Engineer: A histidine sits in a loop of this site, among acidic and hydrophobic neighbours. The target is a DUF4268 domain-containing protein from Chryseobacterium, and the binder is an antibody Fv.

Target: MSYKFKKISYSAPNIEPLWQYGVEVSDKTISALEHIESWSWTSEEVQNMLDEINSITNKDFEYSVEVGHLLIVADKEETHLFNLLNREQKKADIIWSTEKFVQFLKDFKDFLQKNGR

Starting binder: VH: DVQLQESGPSLVKPSQTLSLTCSVTGDSINIYAWSWIRKFPGNRLEYMGFVANGDRTGYNPSLKSRISITRDTSKNQYYLDLNSVTTEDTATYYCANGLLDYWGQGTLVTVSA VL: DIVLTQSPATLSVTPGNSVSLSCRASQSVGKRLHWYQQKSHESPRLLIKYATTRDSGIPSRFSGSGSGTDFTLSINSVETEDFGMYFCQQDVQKNLTFGGGTKLEIK

Predicted structure:
Amino acid sequence: MSYKFKKISYSAPNIEPLWQYGVEVSDKTISALEHIESWSWTSEEVQNMLDEINSITNKDFEYSVEVGHLLIVADKEETHLFNLLNREQKKADIIWSTEKFVQFLKDFKDFLQKNGR
Amino acid sequence: DVQLQESGPSLVKPSQTLSLTCSVTGDSINIYAWSWIRKFPGNRLEYMGFVANGDRTGYNPSLKSRISITRDTSKNQYYLDLNSVTTEDTATYYCANGLLDYWGQGTLVTVSA
Amino acid sequence: DIVLTQSPATLSVTPGNSVSLSCRASQSVGKRLHWYQQKSHESPRLLIKYATTRDSGIPSRFSGSGSGTDFTLSINSVETEDFGMYFCQQDVQKNLTFGGGTKLEIK
């Protein structure tokens, strides 16, 4: 298993934790996947992404996480993930089959639901 | 290379709506997030909010129901509307991308009777 | 809101000397702390992202350190072009906030 879903807390004394949802990566070749971490994930948002990917015709699915830390671009065959913090790099940091990315999203949705999201 | 340019009025009267346009060249706004930031006299920066793909938004709570950030992907522009302005809204307004590494030149908006 | 407190408010330095600018967060921001430079009549310029990573084209005399609540921007051998305002910024939550800034000026 090259990654695990996790709930990430940002906290200080006497302050309620801020929770974000994302992944912890053990395989450095996919370290860009950690930029999926966001304050705004809900299972509904992930389901909307799944629905859009399922309806791809001749226009790519495109999605920017948060304020653009990770860009997701998918066609029917391949999904490209870009770490936009490395703007000078012109190729994707991760290339998965769209089938693999869809499974990732289904698993992420399940994780979010288990955490009340 | 992405370039952003603010446009709109430099003078707005109290109680009116401040409306600004950011024109983006060098890339499509369709798939990214786009922000508005303002700088008050005295060099204080305030993040106002963003609009992203699917018209998703996030707003500074202090601006609550006064702010609206929208986009028109056919014109490659996004917009700021700030309702019910007061003299405290006098600032230089910047558009920027979501990561805040590309900024417009800024436009000074003065709110005065 | 996450409050970022920068110190000192003003820092006077002779070109060629080195300086450190402090940013302290009211709660942990992990490494999601970024540094900007703004010179007179210019827009802010990203210097350091994720506490320690220089943005493309930023001279190596700029470096960042820290995590959690305490962060430092260091400028080794300050050049005359470095004078201006410096801001830290966090993006841990939807309401991004900036520090109050440090003015770097010639001594």

Analyst: That histidine is H69. Target residues go unprefixed, while H: and L: mark the heavy and light chains, each numbered sequentially. All structures and binding effects here are computed, not measured. Each variant is compared with the reference, the best design so far.

Engineer: What happens to binding with H:N30Q, H:L99V, L:R32Y and L:V92Y? H:N30 grazes E62, and H:L99 contacts V67 through H69, L84 and L85. L:R32 pairs with E37 and E66, and L:V92 touches Y10 and Q20.

Analyst: It probably deteriorates. The variant cannot be placed reliably, so contacts offer no explanation.

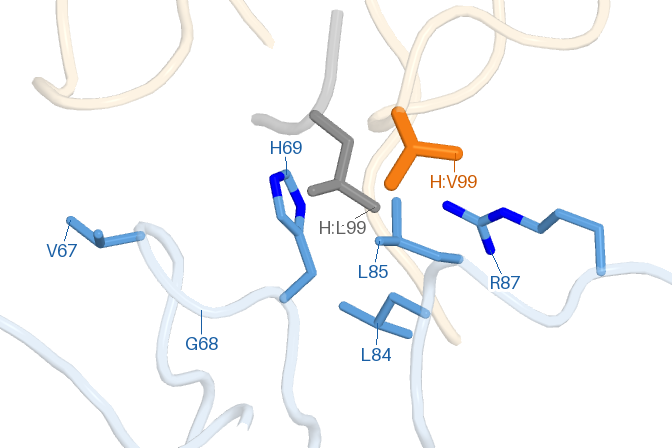
H:L99V near H69, L84 and L85, with the old side chain gray, the new one orange and target residues blue. In every panel, a dashed line is a polar contact in that particular model; a bond that most other predictions lack is treated as absent in the text.

Engineer: Label H:G54R, H:L99D, L:Y50I and L:D91S as gain, loss or neutral. H:G54 in CDR-H2 has no steady partner, H:L99 is as before, L:Y50 leans on H35 and L85, and both light-chain residues hydrogen-bond to H69.

Analyst: A predicted gain, and the new reference. H:R54 forms salt bridges with E45 and E52, while H:D99 bonds to H69 and pairs with R87. L:I50 meets H69 and L85, and L:S91 meets V67. Matching charges may help, though no change is isolated.

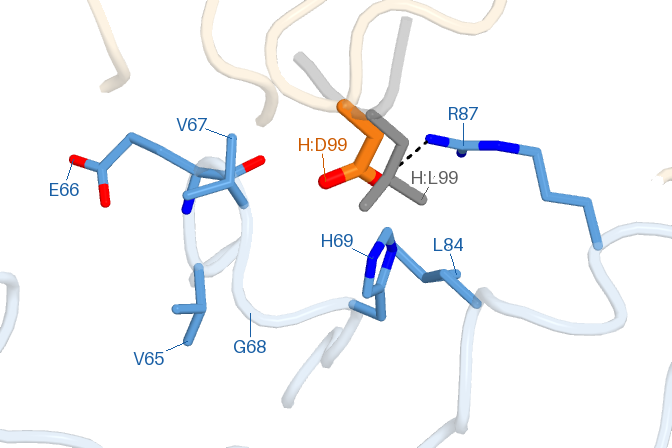
H:L99D beside H69, L84 and R87.

Engineer: After H:A33Y and H:D99L, is binding more or less avid? H:A33 rests against E66, and H:D99 holds H69 and R87.

Analyst: Less avid, it seems. The tyrosine covers S64, E66 and V67, and leucine returns to L84 and L85. Losing the aspartate's polar bonds, plus a salt bridge from H:R56 to E66, may outweigh that packing.

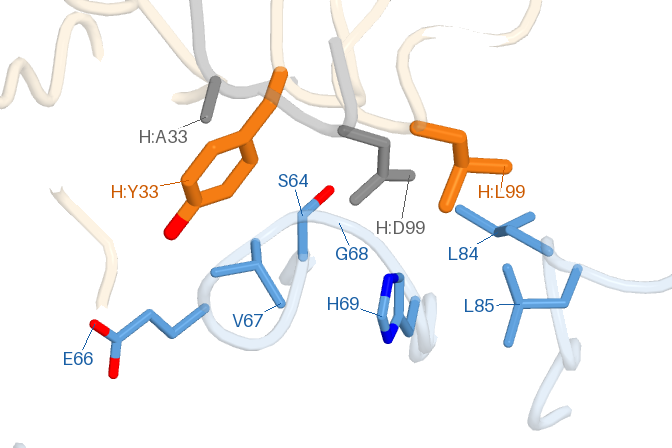
H:D99L and H:A33Y near E66, H69 and L84.

Engineer: True or false: L:S28Y, L:R32W and L:V92I would cost binding. L:S28 bonds to the S11 backbone, L:R32 to E34 and E37, and L:V92 to Q20.

Analyst: False; predicted binding improves, and this becomes the reference. In a shifted pose, L:Y28 lies against I8 and Y10, and L:I92 keeps the Q20 bond. L:W32 spreads across helical E34, H35, E37 and S38, reaching H69. Its broad ring plausibly compensates for the lost salt bridge.

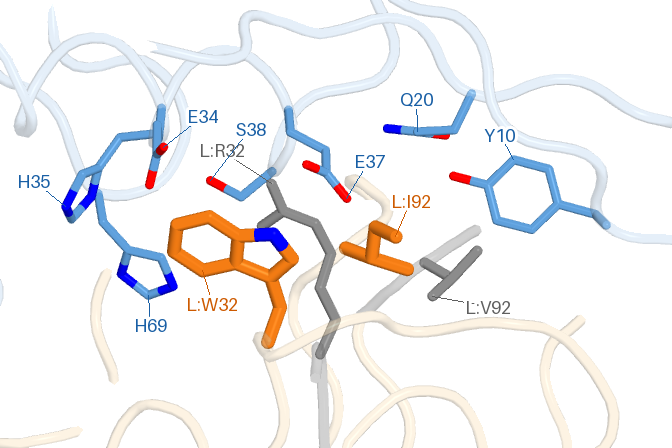
L:R32W and L:V92I among Q20, H35, E37 and H69.

Engineer: What does L:Y28R alone do? That CDR-L1 tyrosine covers I8 and Y10.

Analyst: Binding probably deteriorates sharply. Arginine only brushes S9 and Y10, and L:K94 loses its salt bridge with E45. A long, charged chain seems poorly suited to this hydrophobic patch.

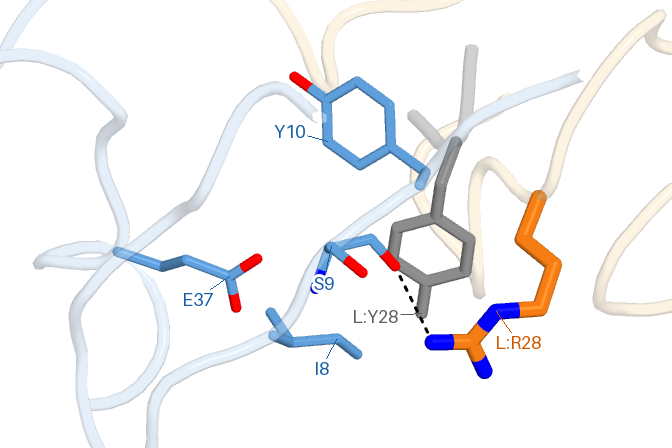
L:Y28R beside I8, S9 and Y10.

Engineer: Gain, loss or neutral for L:W32R, replacing the ring over the helix and H69?

Analyst: A large predicted loss. Arginine retains only H35, the pose moves, and L:K31 parts from E34. Despite the nearby glutamates, coverage appears to matter more here than positive charge.

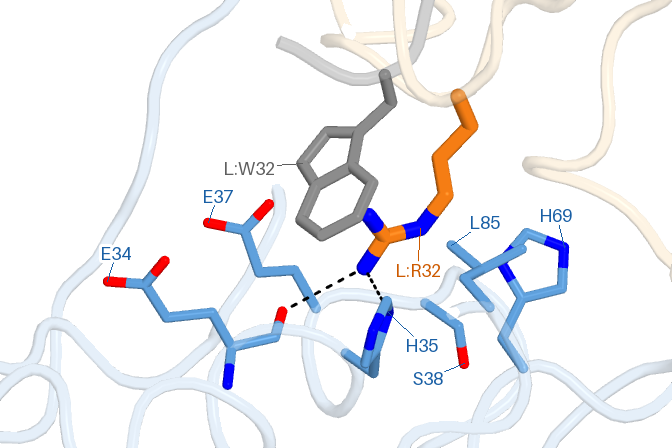
L:W32R against E34, H35, E37 and H69.

Engineer: More or less avid with L:K49R and L:S56A? Framework residue L:K49 bonds to the L85 backbone, and L:S56 in CDR-L2 to E88.

Analyst: Much less, it seems. Arginine keeps the backbone bond, but alanine has no hydroxyl for E88. The pose shifts and H:A33 leaves E66. Either change could be responsible.

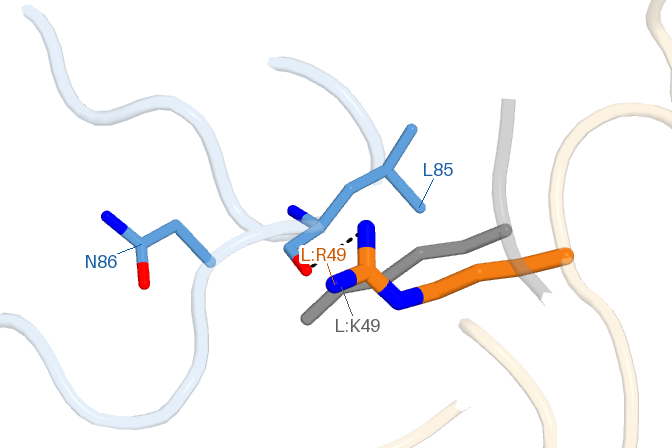
L:K49R next to L85 and N86.

Engineer: True or false: H:Y32D, L:Y28W, L:K49I and L:I92F would weaken binding. The old residues contact, respectively, L71, I8 and Y10, the L85 backbone, and Q20.

Analyst: True, and heavily, by prediction. No dependable arrangement emerges, which leaves the cause open.

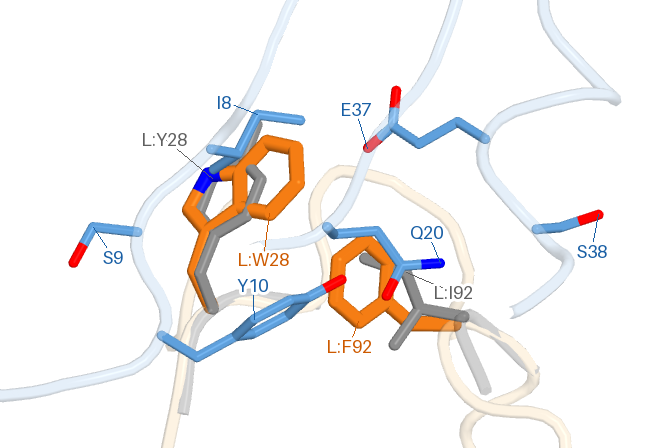
L:Y28W and L:I92F laid onto the reference pose near I8, Y10 and Q20.

Engineer: What happens with H:R54G and L:W32R together? H:R54 pairs with E52 and touches Y63, while L:W32 covers the helix.

Analyst: Binding probably falls. Glycine makes no lasting contact, and L:R32 bonds to H35 and E37 but covers less than tryptophan. The drop is milder than with L:W32R alone, so it does not establish the value of H:R54.

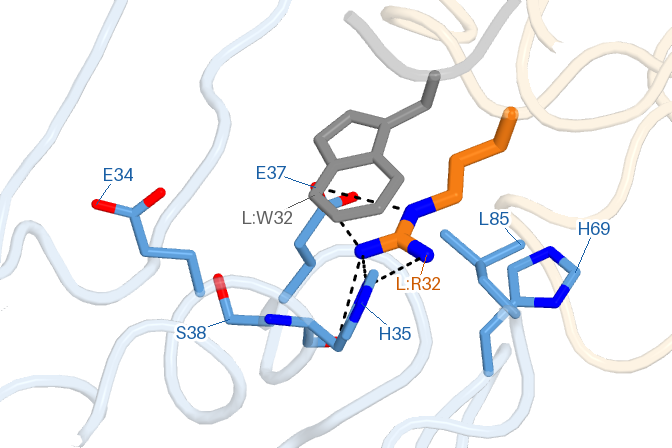
L:W32R near H35, E37 and S38.

Engineer: How would you label H:D101L? This CDR-H3 aspartate forms a salt bridge with R87.

Analyst: A computed gain, and it is carried forward. Leucine nestles against L85 and R87, and L:D55 now touches R87 too. Hydrophobic contact here may be worth more than the ion pair.

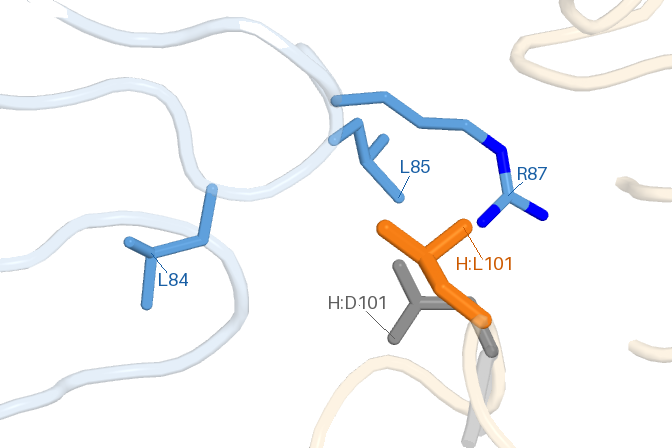
H:D101L beside L84, L85 and R87.

Engineer: Is binding tighter or looser after L:Y28G and L:D55Y? L:Y28 now touches I8 and Q20 and bonds to E37, while L:D55 pairs with R87.

Analyst: Tighter, the prediction suggests, so both stay. L:G28 makes a backbone bond to S11, and L:Y55 just skims L85 and E88. L:I2 reaches L18, L:Q27 the E16 backbone, and H:Y32 meets R87. Removing the ring may let CDR-L1 settle closer, though the two changes share the credit.

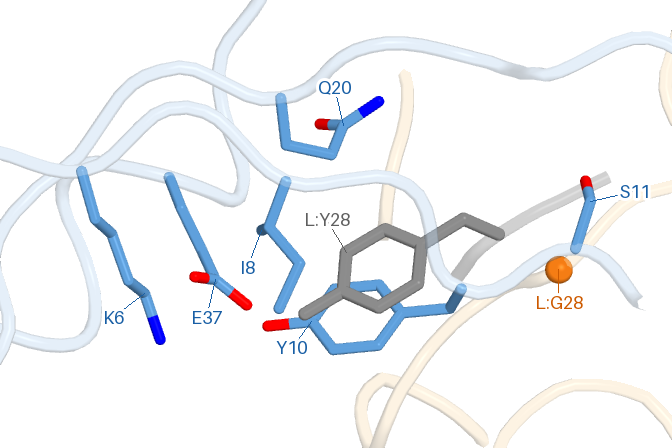
L:Y28G near I8, Y10 and S11.

Engineer: True or false: H:D99L with L:I92V would cost binding. H:D99 bonds to H69 but sits near the like-charged E66, and L:I92 rests on Y10 and Q20.

Analyst: True; the predicted loss is large. Leucine touches H69, L84 and L85, and valine keeps Y10 and Q20. But the aspartate's bond to H69 goes, as do the contacts of L:I2 and L:Q27. Relieving the repulsion apparently cannot make up for that.

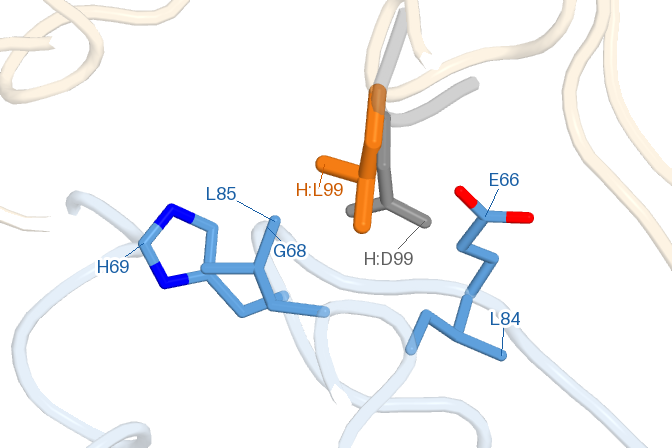
H:D99L among E66, H69, L84 and L85.

Engineer: What about H:D99L, L:G28S, L:W32Y and L:I92F? The old residues hold, respectively, H69, S11, the helix, and Y10 with Q20.

Analyst: Binding probably drops steeply. Leucine again cannot hydrogen-bond to H69, serine trades S11 for Y10, and phenylalanine keeps only Q20. Tyrosine reaches H35 and H69 but misses E34, E37 and S38. These losses likely add up.

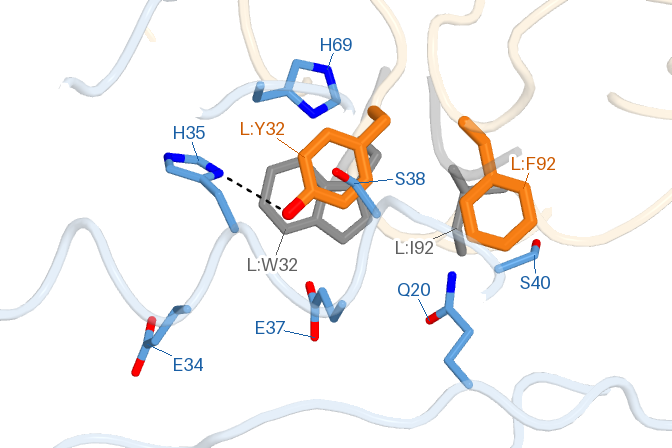
L:W32Y and L:I92F near Q20, H35 and H69.

Engineer: Gain or loss for H:Y32R, H:N97E, H:Y102H and L:G28F? H:Y32 lies against L71, L84 and R87, H:N97 grazes R87, H:Y102 leans on it, and L:G28 bonds to S11.

Analyst: A large predicted loss. The complex is too uncertain to read, so no single change can be blamed.

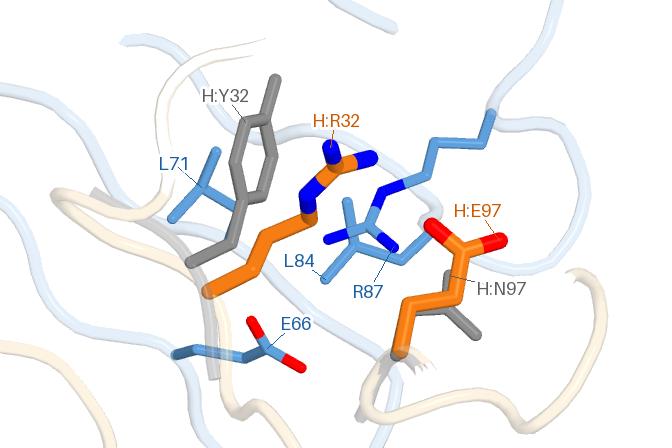
H:Y32R and H:N97E laid onto the reference pose near L71, L84 and R87.

Engineer: More or less avid with H:R56Q and L:I92F? H:R56 touches V65, and L:I92 sits in CDR-L3 against Y10 and Q20.

Analyst: Far less, it seems. Glutamine scarcely reaches V65. Phenylalanine adds L18, yet L:Q27 and L:G28 lose their bonds to E16 and S11. The ring may crowd CDR-L1, but the lost arginine could matter too.

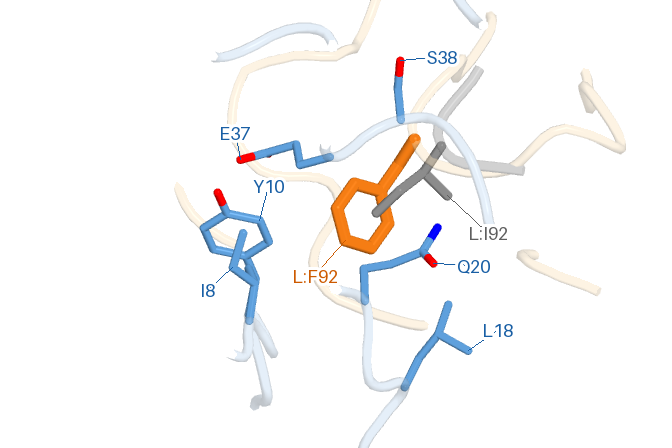
L:I92F among Y10, L18 and Q20.

Engineer: Which design comes out best overall?

Analyst: The reference carrying H:G54R, H:L99D, H:D101L, L:S28G, L:R32W, L:Y50I, L:D55Y, L:D91S and L:V92I. It is predicted to bind far better than the start, with a confidently modelled interface.

Final binder: VH: DVQLQESGPSLVKPSQTLSLTCSVTGDSINIYAWSWIRKFPGNRLEYMGFVANRDRTGYNPSLKSRISITRDTSKNQYYLDLNSVTTEDTATYYCANGDLLYWGQGTLVTVSA VL: DIVLTQSPATLSVTPGNSVSLSCRASQGVGKWLHWYQQKSHESPRLLIKIATTRYSGIPSRFSGSGSGTDFTLSINSVETEDFGMYFCQQSIQKNLTFGGGTKLEIK

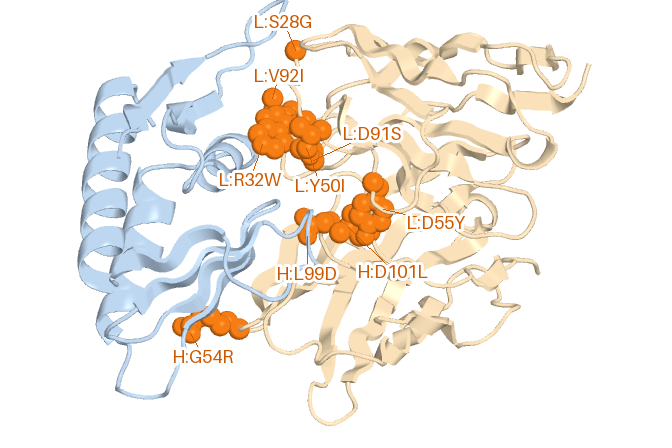
The whole final complex, with the target pale blue, the binder pale orange and side chains that differ from the start as orange spheres.

Engineer: So what does this target want from a binder?

Analyst: The predictions favor tryptophan at L:32, spread over the E34 to S38 helix and H69, and leucine at H:101 against L85. Single changes support both. With less certainty, they favor aspartate at H:99 and serine at L:91 bonding to H69, isoleucine at L:92 on Y10 and Q20, and glycine at L:28 beside S11. Basic side chains at H:54, L:31 and L:94 meet E52, E34 and E45, while H:Y32 covers L71, L84 and R87.

They disfavor arginine at L:28 or L:32. Returning H:99 to leucine or putting phenylalanine at L:92 also fares poorly, though always alongside other changes. Charge matching alone is a poor guide here, since several predicted gains give up a salt bridge.